Lecture notes: single swaps and paired swaps in a minibinder for a ribosome hibernation promoting factor

The target is the ribosome hibernation promoting factor from Candidatus Kinetoplastibacterium, or possibly one domain of it.

Target sequence: MNLNIIGRNVEITAAMQEYISKKLSNTLLRIEDELYASVAVYIEHKQHNIEINIRHINKTILHCKSSDTNLYDAIDDLSEKVERQLIKLKEKEKEKYF

Starting binder, 86 residues: GSEEEEAKELRAVLFKVLDIVGEEDTKRLSDLIEKAIIVRSKKIKVNAVGLKELLNFLKELREKYPEKAEIIDEAIKLAEKALRRQ

Folding the sequences together gives this model.
Amino acid sequence: MNLNIIGRNVEITAAMQEYISKKLSNTLLRIEDELYASVAVYIEHKQHNIEINIRHINKTILHCKSSDTNLYDAIDDLSEKVERQLIKLKEKEKEKYF
Amino acid sequence: GSEEEEAKELRAVLFKVLDIVGEEDTKRLSDLIEKAIIVRSKKIKVNAVGLKELLNFLKELREKYPEKAEIIDEAIKLAEKALRRQ
Repeated sequence: MNLNIIGRNVEITAAMQEYISKKLSNTLLRIEDELYASVAVYIEHKQHNIEINIRHINKTILHCKSSDTNLYDAIDDLSEKVERQLIKLKEKEKEKYF
Repeated sequence: GSEEEEAKELRAVLFKVLDIVGEEDTKRLSDLIEKAIIVRSKKIKVNAVGLKELLNFLKELREKYPEKAEIIDEAIKLAEKALRRQ
């Protein structure tokens, strides 16, 4: 699993990194090794925002965003969105790509 | 409900504790929070066995981080309250 986490205008604490990695690890473990996930965390309009961009080689296959006044709630919501979108992509594309 | 709101409050304080403990404690605390408080599709549930384990670890952390006891004591108080409802 290839996961990169950055803060745009916030510092990424050890707790943030651990929780983001944990919540995404089960979902991403169902994906083959050639995927790269880029996660960005930032504050905008008094909301914590978290985005993920998942790429296969150089092709974006999924982009999700979540916002909440509480970062950890936004992380939970993002992980559920990613899971749903990956399931849809896997069923749609399994004959053509995997 | 009142039980769900209490669980949300407890979880919020537990993440504040997670932000202040040293790196060597972060993984274990995170694992215990998830065992004690289950969140799925914005529904929140408390697991009594996990909550007892979490409470015991919070008491260990209180001794290890005396300079941060105020937030840890808040987490302990809320965890004990949640356990009484089980």

Every structure and every outcome below was computed; none of it has been tested in an experiment.

The first trial made the swap T26I in the binder's helix 2. T26 had packed against E18, in a helix of the target. Predicted binding was stronger, and T26I was carried forward as the current lead. I26 still reached the target's E18 and now also covered its A14 and A15. The likely reason is size and polarity: isoleucine offers more nonpolar surface to two small alanines than threonine does.

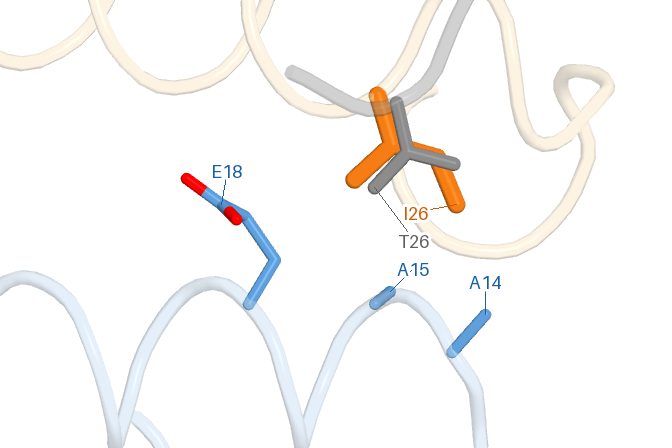
T26I, with the old side chain in gray, the new one in orange and the target's A14, A15 and E18 in blue. Dashes in these pictures mark polar contacts in a single prediction; the text follows the consensus of the predictions, so the two can differ.

Next came D31E, also in helix 2. D31 paired with the target's K22 in the starting design, and it also sat near the target's E18, which carries the same negative charge. The variant was expected to be a weaker binder than the current lead, so D31 stayed. E31 made only slight contact with K22. Since the charge was unchanged, the extra length of glutamate is the likelier cause, though the contacts don't settle it.

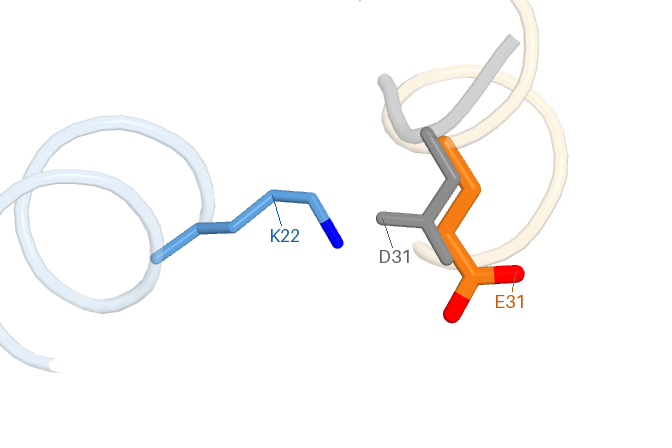
D31E beside the target's K22.

The third trial was S30V, one helix turn along from position 26. S30 had hydrogen-bonded to the target's K22 through both its backbone and its side chain. The swap gave stronger predicted binding and was kept. V30 lay against the target's E18, Y19 and K22. Elsewhere, the binder's E34 gained a hydrogen bond to Y19 but came near the like-charged D76, and the binder's V39 now packed on D76. Valine's nonpolar surface probably suited this spot better than serine's small polar group.

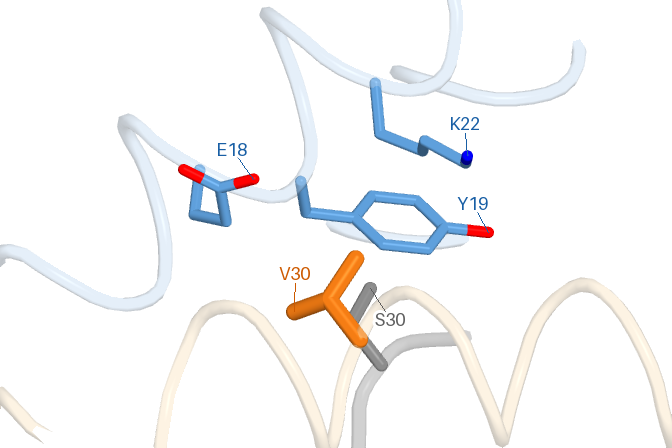
S30V with the target's E18, Y19 and K22.

Two swaps were then made together: D19S in helix 1 and R40Q in strand 1. D19 had made light contact with the target's A15 and Y72, while R40 had formed a salt bridge, a pairing of opposite charges, with the target's E83. Predicted binding was weaker, and neither swap was kept. S19 had no lasting contact with the target, and Q40 only grazed E80. Glutamine has no charge to pair with E83, which may account for part of the loss, but the trial can't divide the blame between the two positions.

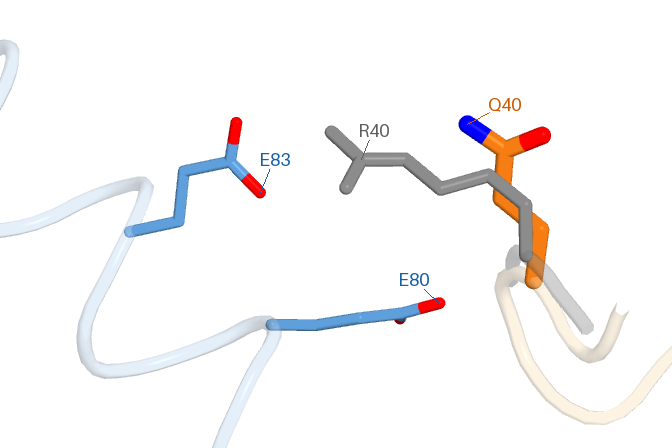
R40Q with the target's E80 and E83.

In E23Q, a helix 2 residue lost its negative charge but kept almost the same size. E23 had packed on the target's A14. Predicted binding was about the same, and the current lead was left as it was. Q23 held no steady contact, while the binder's E34 picked up packing on the target's K23. Alanine has no charge to answer, so a charge at position 23 probably matters little.

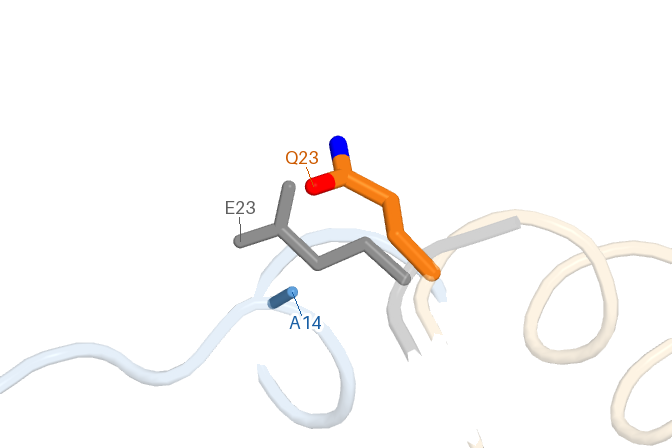
E23Q with the target's A14.

V30F put an aromatic ring where V30 had been packing on the target's E18, Y19 and K22. The variant was expected to be a far weaker binder, and V30 was retained. The model no longer settled on a trustworthy placement for the binder, so there are no new contacts to read. Phenylalanine is much larger than valine, and a lack of room is a reasonable guess.

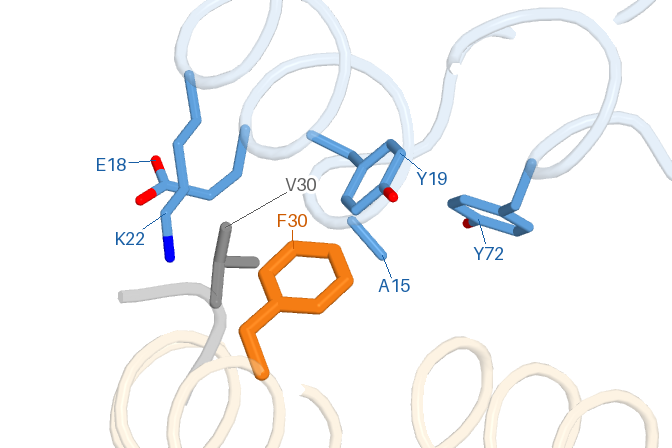
V30F with the target's A15, E18, Y19, K22 and Y72.

L18Y changed a helix 1 residue that had packed on the target's A15. Predicted binding was weaker, so L18 remained. Y18 in fact touched more of the target, reaching Y72 as well as A15, but the binder's E34 lost its packing on Y19. The larger, more polar tyrosine may fit less well here; the contacts alone don't explain the drop.

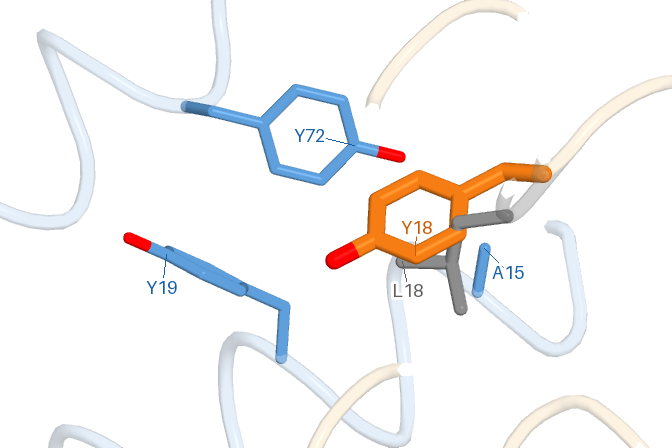
L18Y with the target's A15, Y19 and Y72.

Another pair followed: D19E in helix 1 and E34F in helix 2. D19 had brushed the target's A15 and Y72. E34 had been busier, with a hydrogen bond to the target's Y19, packing on Y19 and K22, a salt bridge with K23, and an unfavorable closeness to D76. Together the swaps gave stronger predicted binding, and both entered the current lead. E19 hydrogen-bonded to the target's T13 and Y72, while F34 packed on Y19, K22 and K23. The longer glutamate may simply reach further, and F34 no longer placed a negative charge near D76, but the gain belongs to the pair.

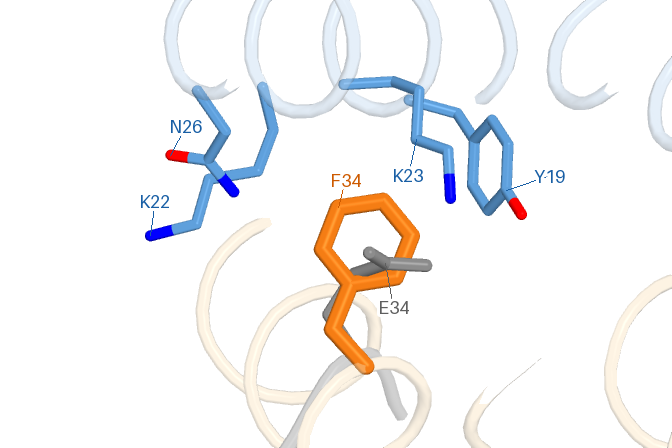
E34F with the target's Y19, K22, K23 and N26.

I37L exchanged one nonpolar residue for another of equal size in strand 1. I37 had no steady contact with the target. The outcome was essentially unchanged, and I37 was kept. L37 didn't touch the target either, which fits a mild change made away from the interface.

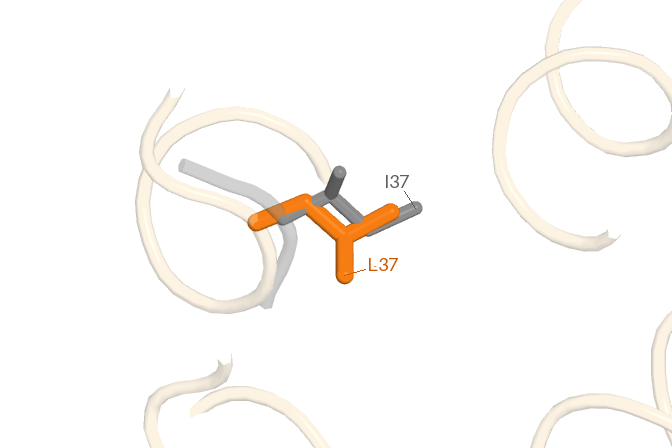
I37L, where no target residue lies close enough to be drawn.

L18D returned to helix 1, where L18 was by now packing on both A15 and Y72 of the target. Predicted binding was far weaker, and the swap was dropped. D18 still packed on A15 but no longer on Y72. A charged side chain is a poor partner for nonpolar surface, which probably explains much of the loss.

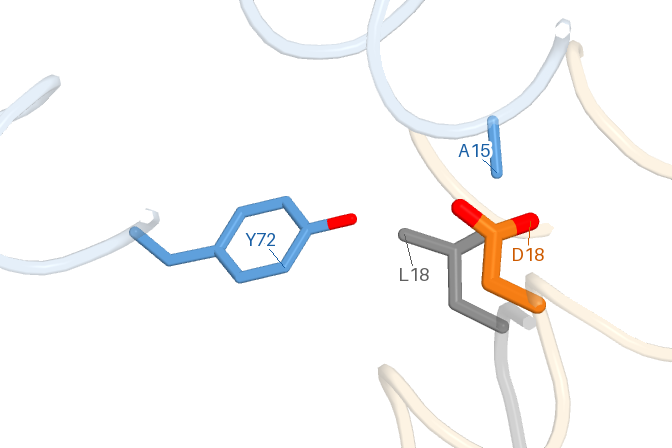
L18D with the target's A15 and Y72.

R11E reversed the charge of a helix 1 residue that had formed salt bridges with the target's D73 and D76. It was expected to be a far weaker binder, and R11 stayed in place. No reliable binding arrangement emerged from the model. Glutamate would set a negative charge against two others, so repulsion is the natural inference.

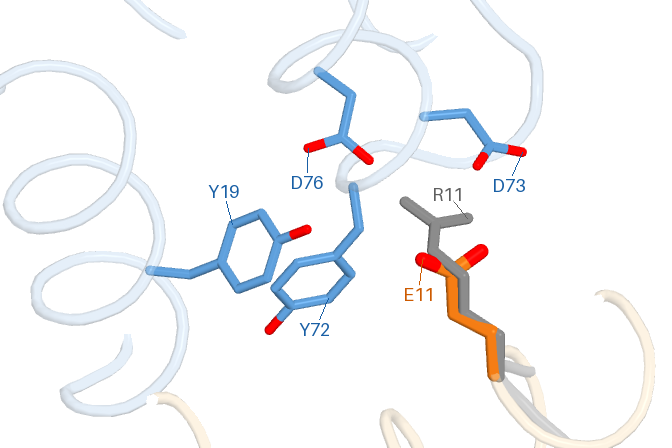
R11E, laid onto the earlier design's pose, with the target's Y19, Y72, D73 and D76.

F15S removed an aromatic ring from helix 1. F15 had packed on two aromatic residues of the target, Y19 and Y72. Predicted binding was weaker, and F15 was kept. S15 still packed on Y72 but had lost Y19. Serine is small and polar, so it probably couldn't replace the ring's nonpolar surface.

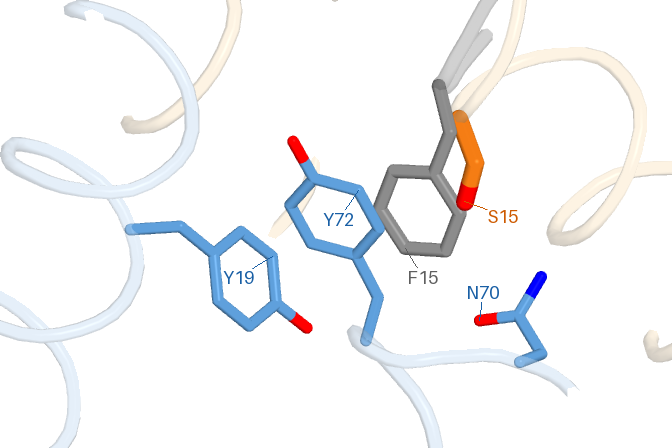
F15S with the target's Y19, N70 and Y72.

V30S put serine back at position 30, now in the setting of the newer lead. V30 had been packing on the target's E18, Y19 and K22. The result was a far weaker predicted binder, and V30 stayed. S30 made only faint contact with E18 and K22, and none with Y19. This agrees with the earlier S30V trial: the nonpolar bulk of valine seems to be useful here.

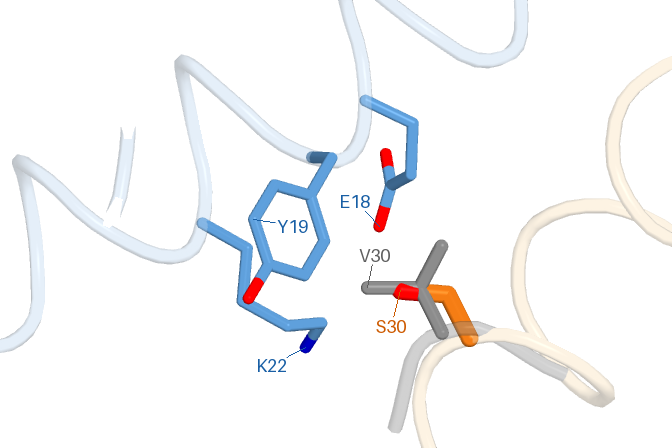
V30S with the target's E18, Y19 and K22.

R11H and F34S were tried together. R11 had its salt bridges with the target's D73 and D76, and F34 had its packing on Y19, K22 and K23. Predicted binding was far weaker, and both swaps were discarded. Again the model gave no dependable pose. Histidine is a weaker and less certain source of positive charge than arginine, and serine is much smaller than phenylalanine, so either change could have hurt; this trial doesn't separate them.

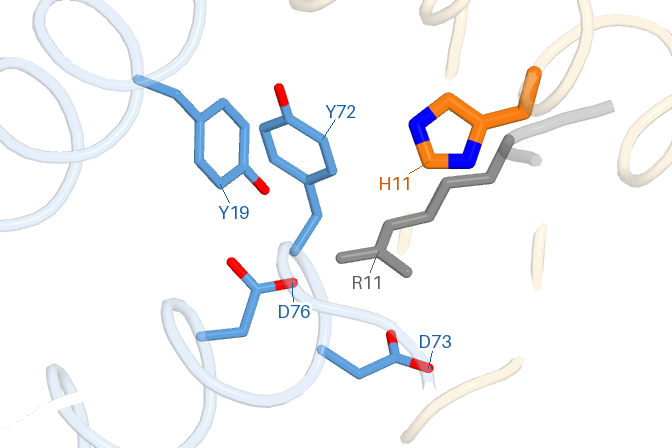
R11H with the target's Y19, Y72, D73 and D76.

F34D tested the same helix 2 position alone, replacing the ring that packed on the target's Y19, K22 and K23 with a short, negatively charged side chain. It was expected to be a stronger binder, and D34 joined the current lead. D34 packed on K22, formed a salt bridge with K23 and hydrogen-bonded to N26, while the side chain of the binder's R11 gained a hydrogen bond to the backbone of Y72. A negative charge beside two lysines is the likely advantage.

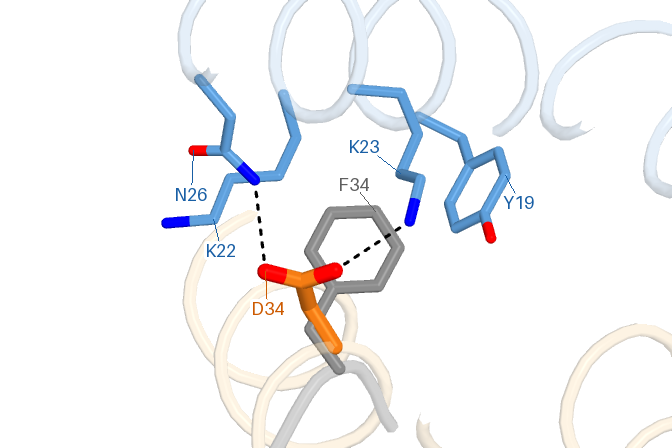
F34D with the target's Y19, K22, K23 and N26.

E23Q was then repeated on this newer lead, where E23 still packed on the target's A14. Once more there was no real change in predicted binding, and E23 was kept. Q23 made a slight contact with A14. The repeat supports the earlier reading that charge counts for little at this position.

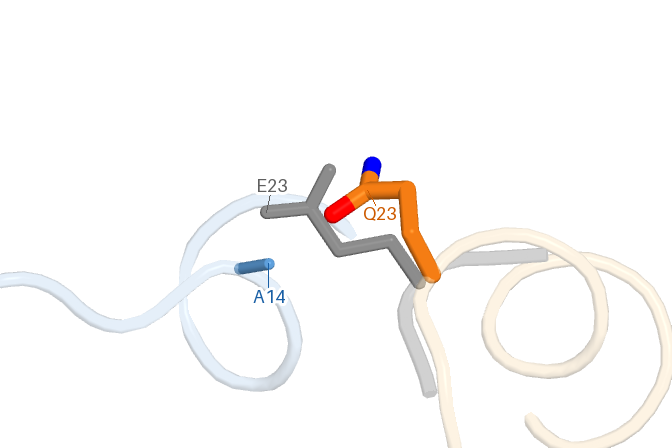
E23Q on the newer lead, with the target's A14.

F15Y was next combined with E23Q. F15 had packed on the target's Y19 and Y72, and E23 on A14. The pair was expected to be a weaker binder, so neither swap was adopted. Y15 kept both of the ring's packing partners and added a hydrogen bond to Y19, while Q23 lost its steady contact. E23Q had made little difference alone, which points toward F15Y without proving it.

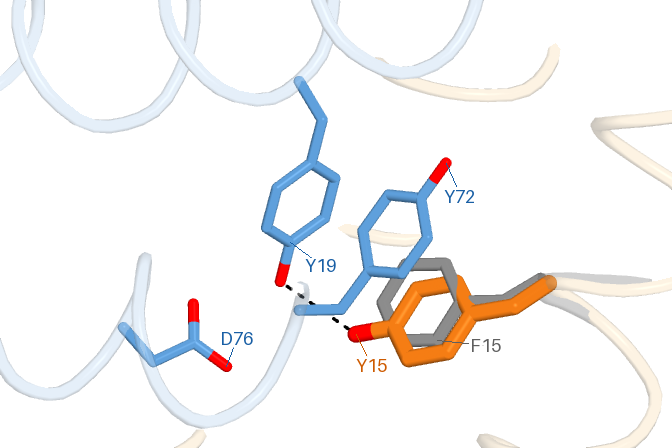
F15Y, from the pair with E23Q, with the target's Y19, Y72 and D76.

F15Y was also tried by itself, starting from the same F15 packing on Y19 and Y72. Predicted binding was weaker again, and F15 stayed. Y15 packed as before and hydrogen-bonded to the target's Y19 and D76, and the binder's L18 gained packing on Y72, but R11 lost its hydrogen bond to the backbone of Y72. The swap was therefore unfavorable without any help from E23Q. Perhaps the added polar group cost more than its new bonds returned.

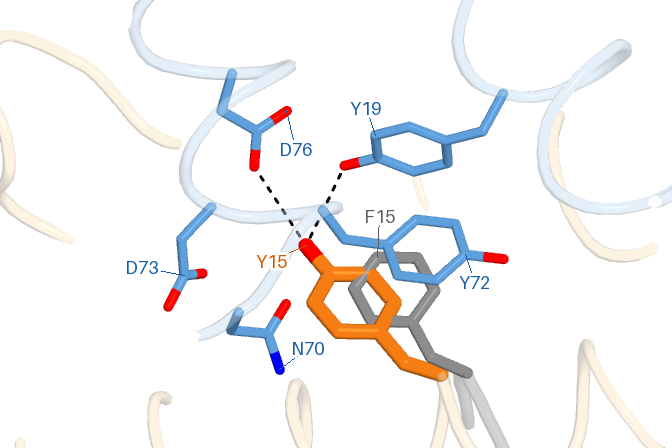
F15Y alone, with the target's Y19, N70, Y72, D73 and D76.

That was the last trial. The best design was the lead set by F34D, which differs from the start by D19E, T26I, S30V and E34D, and its predicted binding is far stronger than the starting design's.

Final binder: GSEEEEAKELRAVLFKVLEIVGEEDIKRLVDLIDKAIIVRSKKIKVNAVGLKELLNFLKELREKYPEKAEIIDEAIKLAEKALRRQ

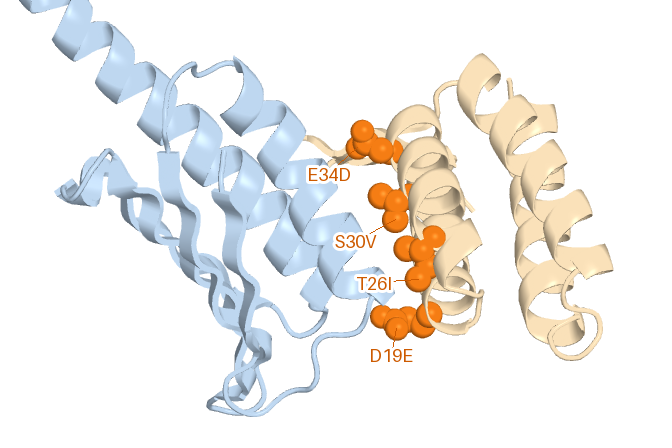
The whole final complex, with the target in pale blue, the binder in pale orange and the side chains that differ from the start as orange spheres.

What does this target want from a binder? The predictions favor a nonpolar core flanked by well-placed charges. At position 15, they favor phenylalanine against the target's Y19 and Y72; serine gave up too much surface, and tyrosine did worse despite extra hydrogen bonds. At 18, leucine beside A15 did better than tyrosine and much better than aspartate. At 26, isoleucine over A14 and A15 improved on threonine. At 30, valine was best: serine was too small and polar, and phenylalanine probably too large.

Around that core, charge should oppose charge. R11 faces the target's D73 and D76, and a negative residue there should be avoided; histidine also looked poor, though it was tried only alongside F34S. Aspartate at 34 suits the lysines K22 and K23 and was better than phenylalanine, but it was never compared directly with the original glutamate. Aspartate at 31, near K22, was preferred to glutamate. Glutamate at 19 and arginine at 40 are sensible choices, yet each was tested only as part of a pair, so the evidence for them is softer.

Positions 23 and 37 tolerated mild swaps and offer some freedom. The broader lesson is that counting contacts isn't enough: L18Y and F15Y both gained some and were still predicted to bind less well. The predictions favor side chains whose size, polarity and charge all match the patch of target they face.